Client: The target is an acetyltransferase from the Rhizobium/Agrobacterium group: MFQAFDSRGGQPLGPEEFSMVQSLIRDYCRERMVDPSGGEAKEAARELLTWFQIGVTDQHRLRELLNSRN

The starting antibody Fv, numbered sequentially along each chain, is: VH: QVQLVQSGAEVKKPGASVKVSCKASGYTFTDDIMNWMRQAPGQGLEWMGWIYTFFALTKYADKFQGRVTFTLDTSISTAYMELSRLRSDDTAVYYCARINTGDNWALDYWGQGTLVTVSS VL: DVVMTQSPLSLPVTLGQPASISCRSSQSLLSRQGNTYLHWYLQKPGQSPQLLIYKVSNRFSGVPDRFSGSGSGTDFTLKISRVEAEDVGVYYCMQNLDLPITFGQGTKLEIK

A model of the two together, with the target as the first chain:
Amino acid sequence: MFQAFDSRGGQPLGPEEFSMVQSLIRDYCRERMVDPSGGEAKEAARELLTWFQIGVTDQHRLRELLNSRN
Amino acid sequence: QVQLVQSGAEVKKPGASVKVSCKASGYTFTDDIMNWMRQAPGQGLEWMGWIYTFFALTKYADKFQGRVTFTLDTSISTAYMELSRLRSDDTAVYYCARINTGDNWALDYWGQGTLVTVSS
Amino acid sequence: DVVMTQSPLSLPVTLGQPASISCRSSQSLLSRQGNTYLHWYLQKPGQSPQLLIYKVSNRFSGVPDRFSGSGSGTDFTLKISRVEAEDVGVYYCMQNLDLPITFGQGTKLEIK
Repeated sequence: MFQAFDSRGGQPLGPEEFSMVQSLIRDYCRERMVDPSGGEAKEAARELLTWFQIGVTDQHRLRELLNSRN
Repeated sequence: QVQLVQSGAEVKKPGASVKVSCKASGYTFTDDIMNWMRQAPGQGLEWMGWIYTFFALTKYADKFQGRVTFTLDTSISTAYMELSRLRSDDTAVYYCARINTGDNWALDYWGQGTLVTVSS
Repeated sequence: DVVMTQSPLSLPVTLGQPASISCRSSQSLLSRQGNTYLHWYLQKPGQSPQLLIYKVSNRFSGVPDRFSGSGSGTDFTLKISRVEAEDVGVYYCMQNLDLPITFGQGTKLEIK
């Protein structure tokens, strides 16, 4: 059983922050022709949320990090 | 068109676990957030937590942390809530409801509810 | 936690008359981007809750225009211009700006 991601100790993920993160992942998937339900999309989302939780909350910066991942 | 259909009523003894399902239709399951609430007899609504279906990311209300687990089966558009170490004050109707992240950001569609009765 | 306080908790109303329900939050529900995350629900007898009003004043699809919402910051009101028999039930306000999501205690509307 996967342990659920708990945002209790990190940056708050309110409605507008959630919408930003969701948009970044959808753009990533579209631009790279990645199946949004597949493993690569899930890993990208996990990394994005990790960056967010440690304090990277600016959309432009998050997009840069997401686009440079490997 | 949007519909959430929950599993049937359950009767449990103290100390047991219960797993309630919520099958979604009429929208893209991974676009939105699935929420779980409960309502004890004659009482108000209590939020238990949510799961971001796209990320499989959960947030549990502190009261339920350590006793509740949310899971998904995206192949059948179904969310699950499992509550463990049941006690009599867990007797309630349990609801799933989605937050529509593309529009209203409210709990716009609700399941029909699942009565869970915990008695010795 | 954001505490949501409704008034009154019991609301007997004569059919055809107006009704008004107050909801107050312990902190502002206004986001940094200017949205206010306050919503209203009706739970009819024996049914699941249903969305009436989202983000203070927006009627959900299929909700009659006799329902209206207003307010800002911490003070919100749901109004029914002319109560009909089908409006009987428990009304809840709810906020989801901050976690945990919290509901008011409910206002039971009855025809007297």

Consultant: Every structure and binding effect here comes from computation rather than measurement.

Client: With H: and L: marking the antibody's heavy and light chains, and target residues unprefixed, how does H:Thr101Ser with L:Tyr37Trp fare?

Consultant: It is strongly disfavored by the calculation. Originally, H:Thr101 hydrogen-bonds to Gln22, while L:Tyr37 rests against Pro15 and Glu16 and hydrogen-bonds to the latter. The candidate has no reliable predicted placement, and neither substitution can be blamed alone.

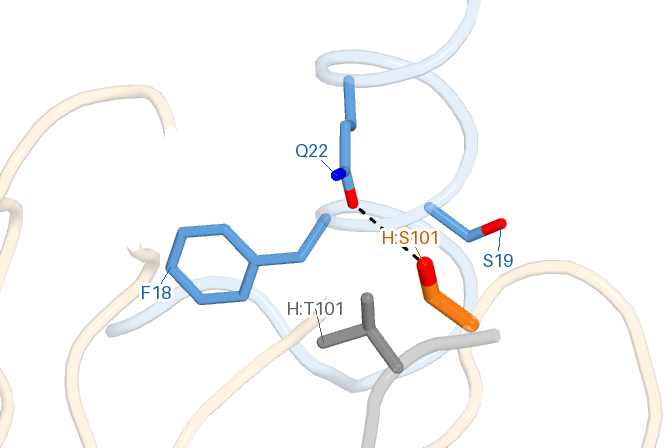
H:Thr101Ser, with the old side chain gray, the new one orange, and target Phe18, Ser19 and Gln22 blue. Here and below, any dashes link polar atoms that lie close in one sampled model; the text counts only contacts that most of the models share.

Client: What about H:Leu57Phe?

Consultant: It ties by the score, so the start remains the working design. This CDR-H2 leucine touches Phe5. The larger ring also reaches Leu49, but the extra hydrophobic contact brings no evident advantage.

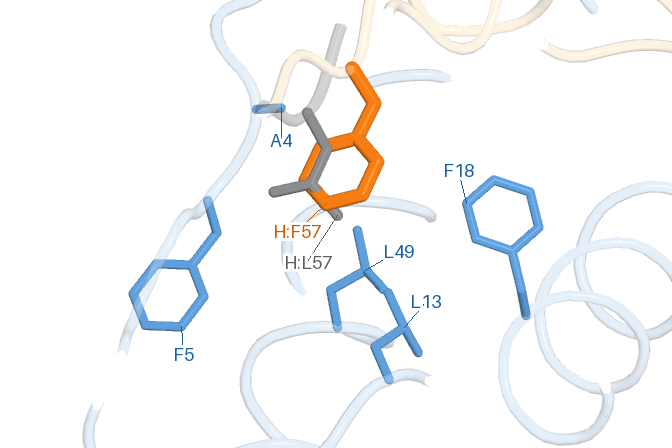
H:Leu57Phe near target Phe5, Leu13, Phe18 and Leu49.

Client: And H:Phe54Ser with H:Trp105Met?

Consultant: That pair is predicted to diminish binding. H:Phe54 lies against Ile25 and Pro36, while H:Trp105 covers Pro15 and Phe18 and hydrogen-bonds to Ser19. Removing both aromatics plausibly costs hydrophobic packing, though the new complex is too uncertain to inspect.

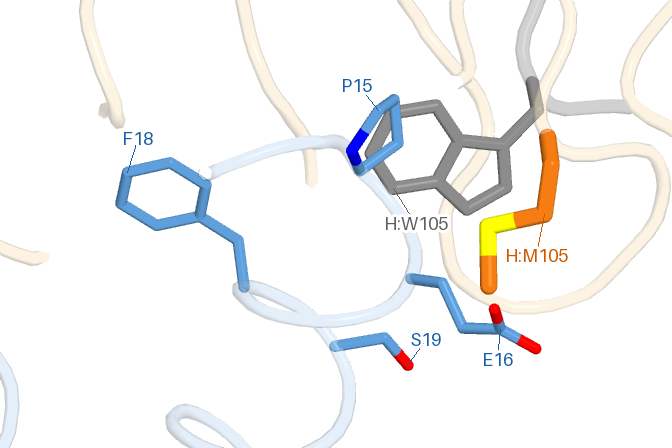
H:Trp105Met beside target Pro15, Glu16, Phe18 and Ser19.

Client: What happens with L:Asn35Thr and L:Tyr37Phe?

Consultant: The candidate is much less likely to bind, by the model. Both original CDR-L1 residues hydrogen-bond to Glu16. Phenylalanine lacks the hydroxyl and threonine has a shorter reach, so that glutamate may lose its partners. No dependable structure emerges to confirm this.

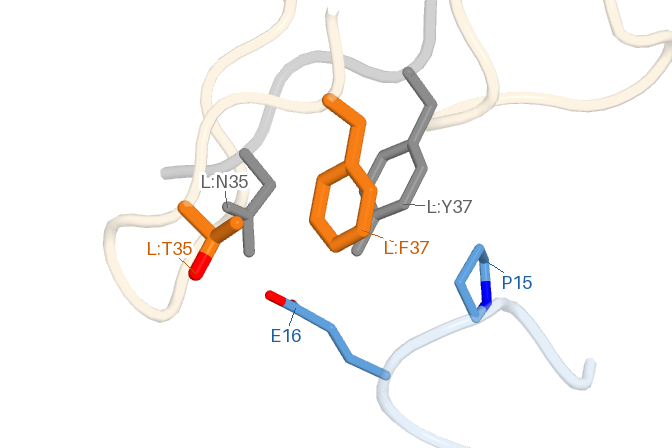
L:Asn35Thr and L:Tyr37Phe with target Pro15 and Glu16.

Client: How about H:Ile33Leu?

Consultant: This is predicted to boost binding and becomes the working design. Either side chain at this CDR-H1 position contacts Phe18, and nearby H:Asp31 gains a hydrogen bond to Gln22. Moving the branch point away from the backbone may let the loop sit better against the target helix.

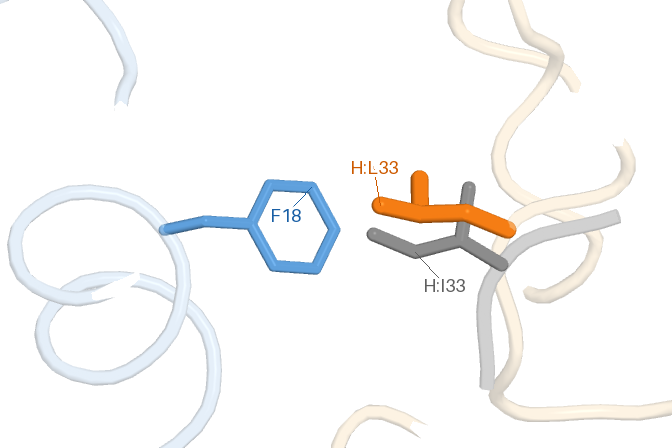
H:Ile33Leu next to target Phe18.

Client: And H:Trp50Ile together with L:Tyr37Asn?

Consultant: That is far inferior by the score. It replaces the tryptophan against Phe18 and the tyrosine against Pro15 and Glu16, and the antibody cannot be placed with confidence. The recurring losses suggest L:Tyr37 matters, although it never changes alone.

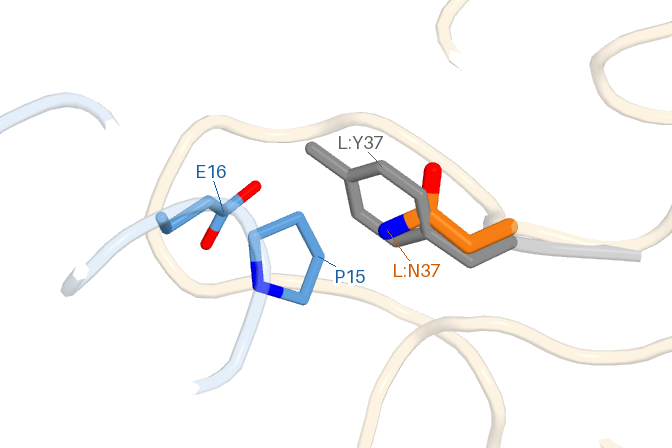
L:Tyr37Asn, laid onto the earlier design's pose, with target Pro15 and Glu16.

Client: What does H:Trp50Arg do by itself?

Consultant: Predicted binding is about unchanged, and tryptophan stays. Arginine trades the Phe18 contact for a hydrogen bond to the Leu13 backbone, so this CDR-H2 position apparently need not be aromatic.

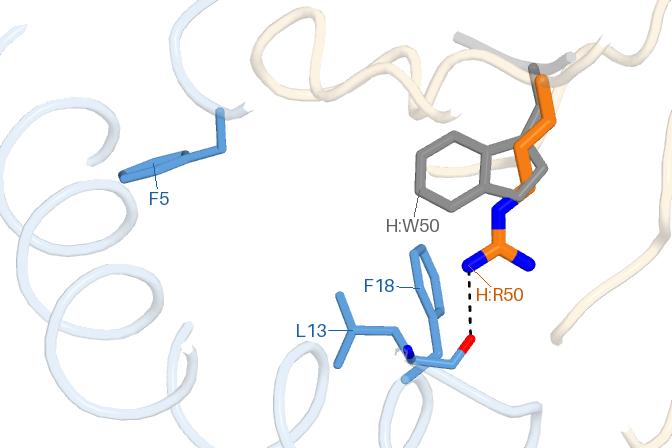
H:Trp50Arg among target Phe5, Leu13 and Phe18.

Client: Suppose H:Asp31Leu accompanies H:Thr101Ser?

Consultant: The calculation heavily disfavors it. Leucine hydrogen-bonds to Gln22 only through its backbone. Serine keeps a Gln22 bond and adds a backbone bond to Ser19, but loses threonine's contact with Phe18. The antibody shifts, bringing L:Leu97 onto Pro15 and taking H:Trp50 off Phe18. Uncovering Phe18 may be the cost, but the substitutions' effects cannot be separated.

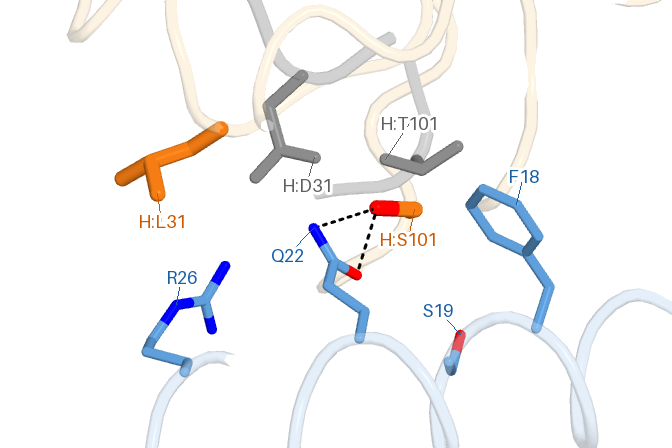
H:Asp31Leu and H:Thr101Ser with target Phe18, Ser19, Gln22 and Arg26.

Client: What of H:Phe55Val?

Consultant: It is superior by the score and is carried forward. Phenylalanine contacts Ala45 and Leu49, whereas valine lies against Lys42 and Arg46, its backbone hydrogen-bonding to Arg46. Neighboring H:Phe54 also gains contact with Lys42 and Ala45. The smaller side chain probably lets CDR-H2 settle against this helix.

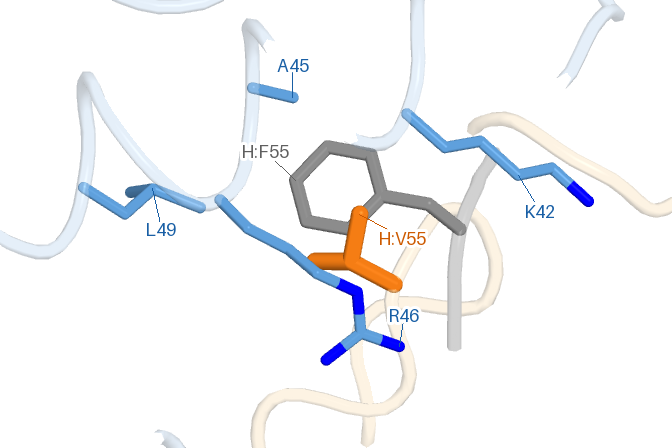
H:Phe55Val facing target Lys42, Ala45, Arg46 and Leu49.

Client: And L:Ser31Thr?

Consultant: The calculation has no real preference, so serine remains. Threonine preserves the hydrogen bond to Glu16 and adds some packing there, which suggests the shared hydroxyl is what counts.

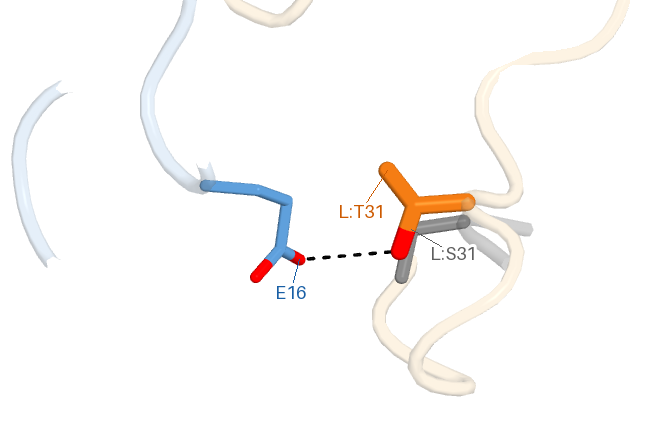
L:Ser31Thr beside target Glu16.

Client: How do H:Val55Ile and H:Trp105Phe do together?

Consultant: The candidate is about as likely to bind, by the model, and is not kept. Isoleucine still meets Lys42 and Arg46, and phenylalanine still covers Pro15 and Phe18. The hydrogen bonds to Arg46 and Ser19 disappear, so packing may matter more at these positions.

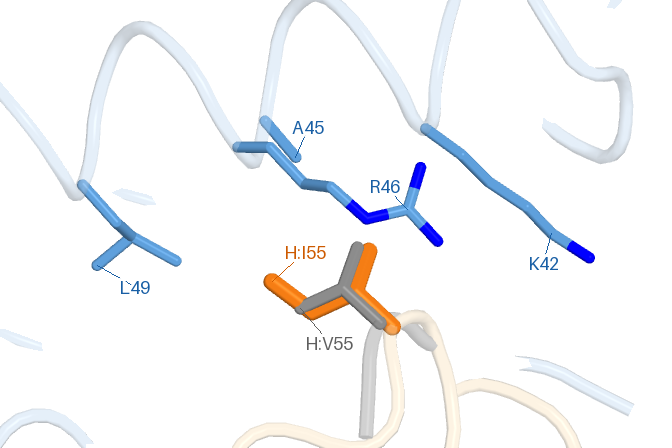
H:Val55Ile with target Lys42, Ala45, Arg46 and Leu49.

Client: What about H:Leu57Ile?

Consultant: It is level by the score, leaving leucine in place. In the working design leucine touches Leu49. Isoleucine adds Phe5 and Arg46, and H:Tyr52 reaches Leu49. The contacts do not explain why this brings no gain.

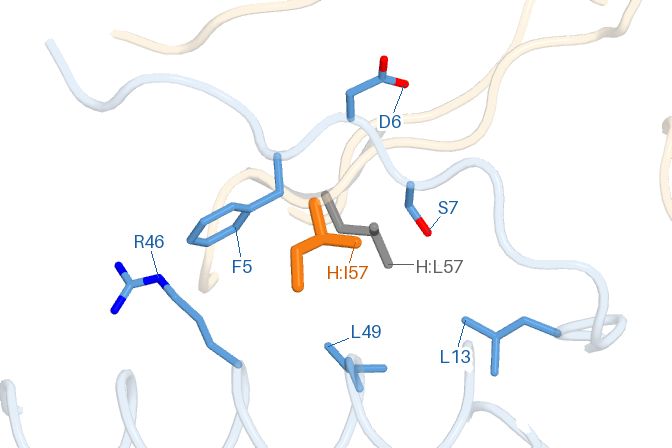
H:Leu57Ile near target Phe5, Arg46 and Leu49.

Client: And L:Gln33Arg?

Consultant: It is neither favored nor disfavored by the calculation, so glutamine stays. Arginine keeps the Glu16 contact and adds a salt bridge, while H:Thr58 gains hydrogen bonds to Phe5 and Ser7. The cost of stripping water from the charges may offset their attraction.

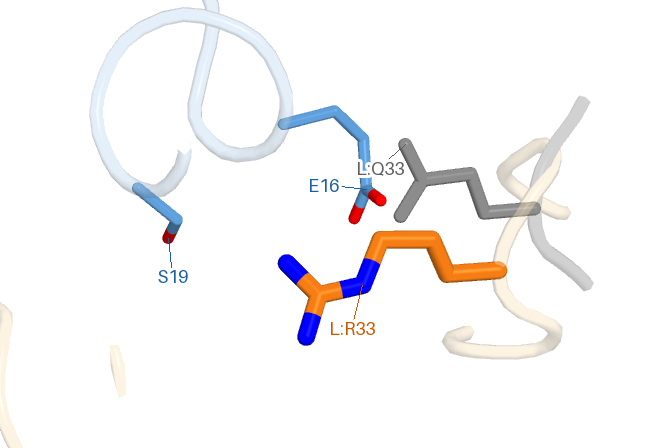
L:Gln33Arg alongside target Glu16 and Ser19.

Client: What comes of H:Phe54Tyr with L:Arg32His?

Consultant: This candidate is more likely to bind, by the model, and both substitutions enter the working design. Tyrosine retains Lys42 and Ala45, gives up Ala41 and hydrogen-bonds to the Pro36 backbone. Histidine loses arginine's salt bridge to Glu17 and only grazes Glu16 and Glu17. Elsewhere, CDR-H2 gains contacts with Ala4, Ser7 and Leu49. The new hydroxyl is a plausible contributor, but neither substitution is isolated.

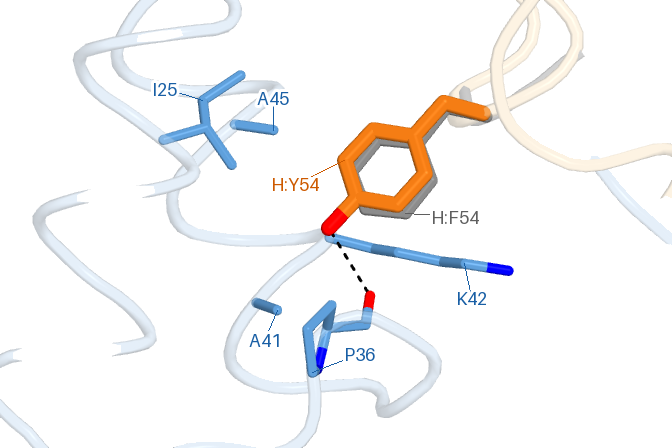
H:Phe54Tyr among target Ile25, Pro36, Ala41, Lys42 and Ala45.

Client: How does H:Ala56Gly compare?

Consultant: It is predicted to leave binding much the same, and alanine is retained. Alanine contacts Phe2 and Ala4 and pairs backbones with Phe5. Glycine merely brushes Ala4, and H:Thr58 loses its backbone pairing with Ser7. Why these losses are tolerated is unclear.

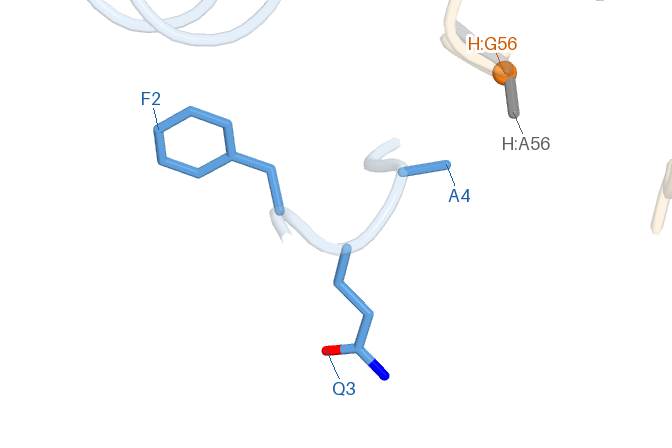
H:Ala56Gly by target Phe2, Gln3 and Ala4.

Client: And H:Val55Lys?

Consultant: That is predicted to diminish binding sharply. Valine sits against Lys42 and Arg46, so lysine would bring a positive charge beside two others. Repulsion is a reasonable inference, though the model finds no trustworthy arrangement.

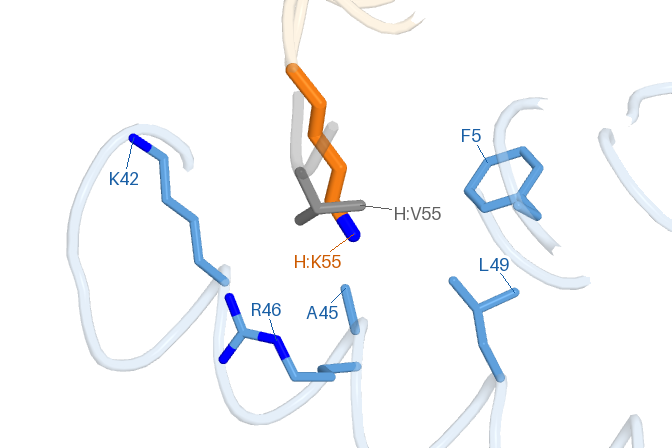
H:Val55Lys with target Phe5, Lys42, Ala45, Arg46 and Leu49.

Client: What does H:Thr58Ile do?

Consultant: It is roughly equal by the score and is not adopted. Threonine hydrogen-bonds with Phe5 and Ser7. Isoleucine lies along Phe2, Gln3 and Ala4, pairing backbones with Gln3 and Phe5. As the antibody shifts, H:Asp31 gains a salt bridge to Arg26, but H:Tyr54 loses Pro36 and Lys42. Gains and losses seem to cancel.

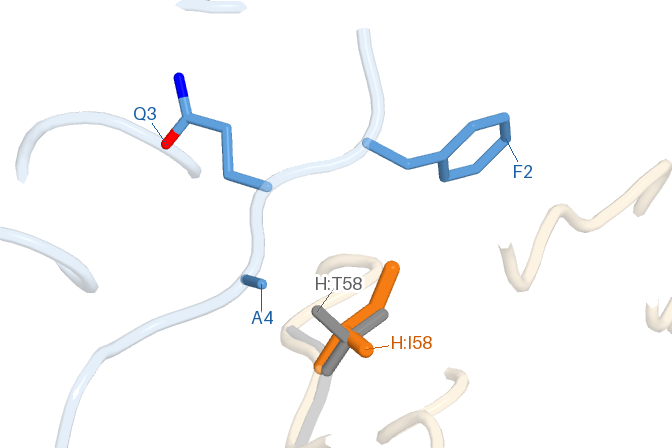
H:Thr58Ile, with the old binder laid onto the new pose, beside target Phe2, Gln3 and Ala4.

Client: Which design is best overall?

Consultant: The one carrying H:Ile33Leu, H:Phe54Tyr, H:Phe55Val and L:Arg32His is far superior to the start by the score, with a confidently predicted interface: VH: QVQLVQSGAEVKKPGASVKVSCKASGYTFTDDLMNWMRQAPGQGLEWMGWIYTYVALTKYADKFQGRVTFTLDTSISTAYMELSRLRSDDTAVYYCARINTGDNWALDYWGQGTLVTVSS VL: DVVMTQSPLSLPVTLGQPASISCRSSQSLLSHQGNTYLHWYLQKPGQSPQLLIYKVSNRFSGVPDRFSGSGSGTDFTLKISRVEAEDVGVYYCMQNLDLPITFGQGTKLEIK

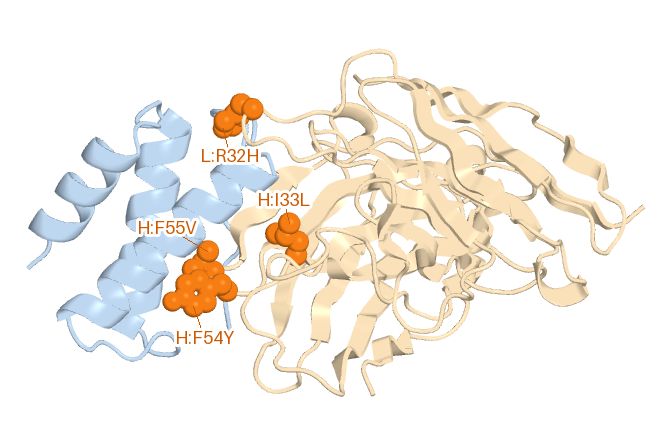
The final complex, with the target pale blue, the binder pale orange and side chains differing from the start as orange spheres.

Client: What does this target want from a binder?

Consultant: The predictions favor hydrophobic cover over Pro15 and Phe18, shared among H:Leu33, H:Tyr52, H:Thr101 and an aromatic residue at H:105. They also favor hydrogen-bond donors around Glu16, from L:Ser31, L:Asn35 and L:Tyr37, and polar partners for Gln22 at H:Asp31 and H:Thr101.

Against the helix bearing Lys42 and Arg46, they prefer an aromatic at H:54 and a compact, branched hydrophobic residue at H:55. Positions H:56 to H:58 follow the target's N-terminal stretch, partly through backbone bonds, and tolerate some variation.

The predictions argue against a positive charge at H:55 and, on the evidence of paired substitutions only, against replacing L:Tyr37, shrinking H:Thr101 or removing the aromatics at both H:54 and H:105.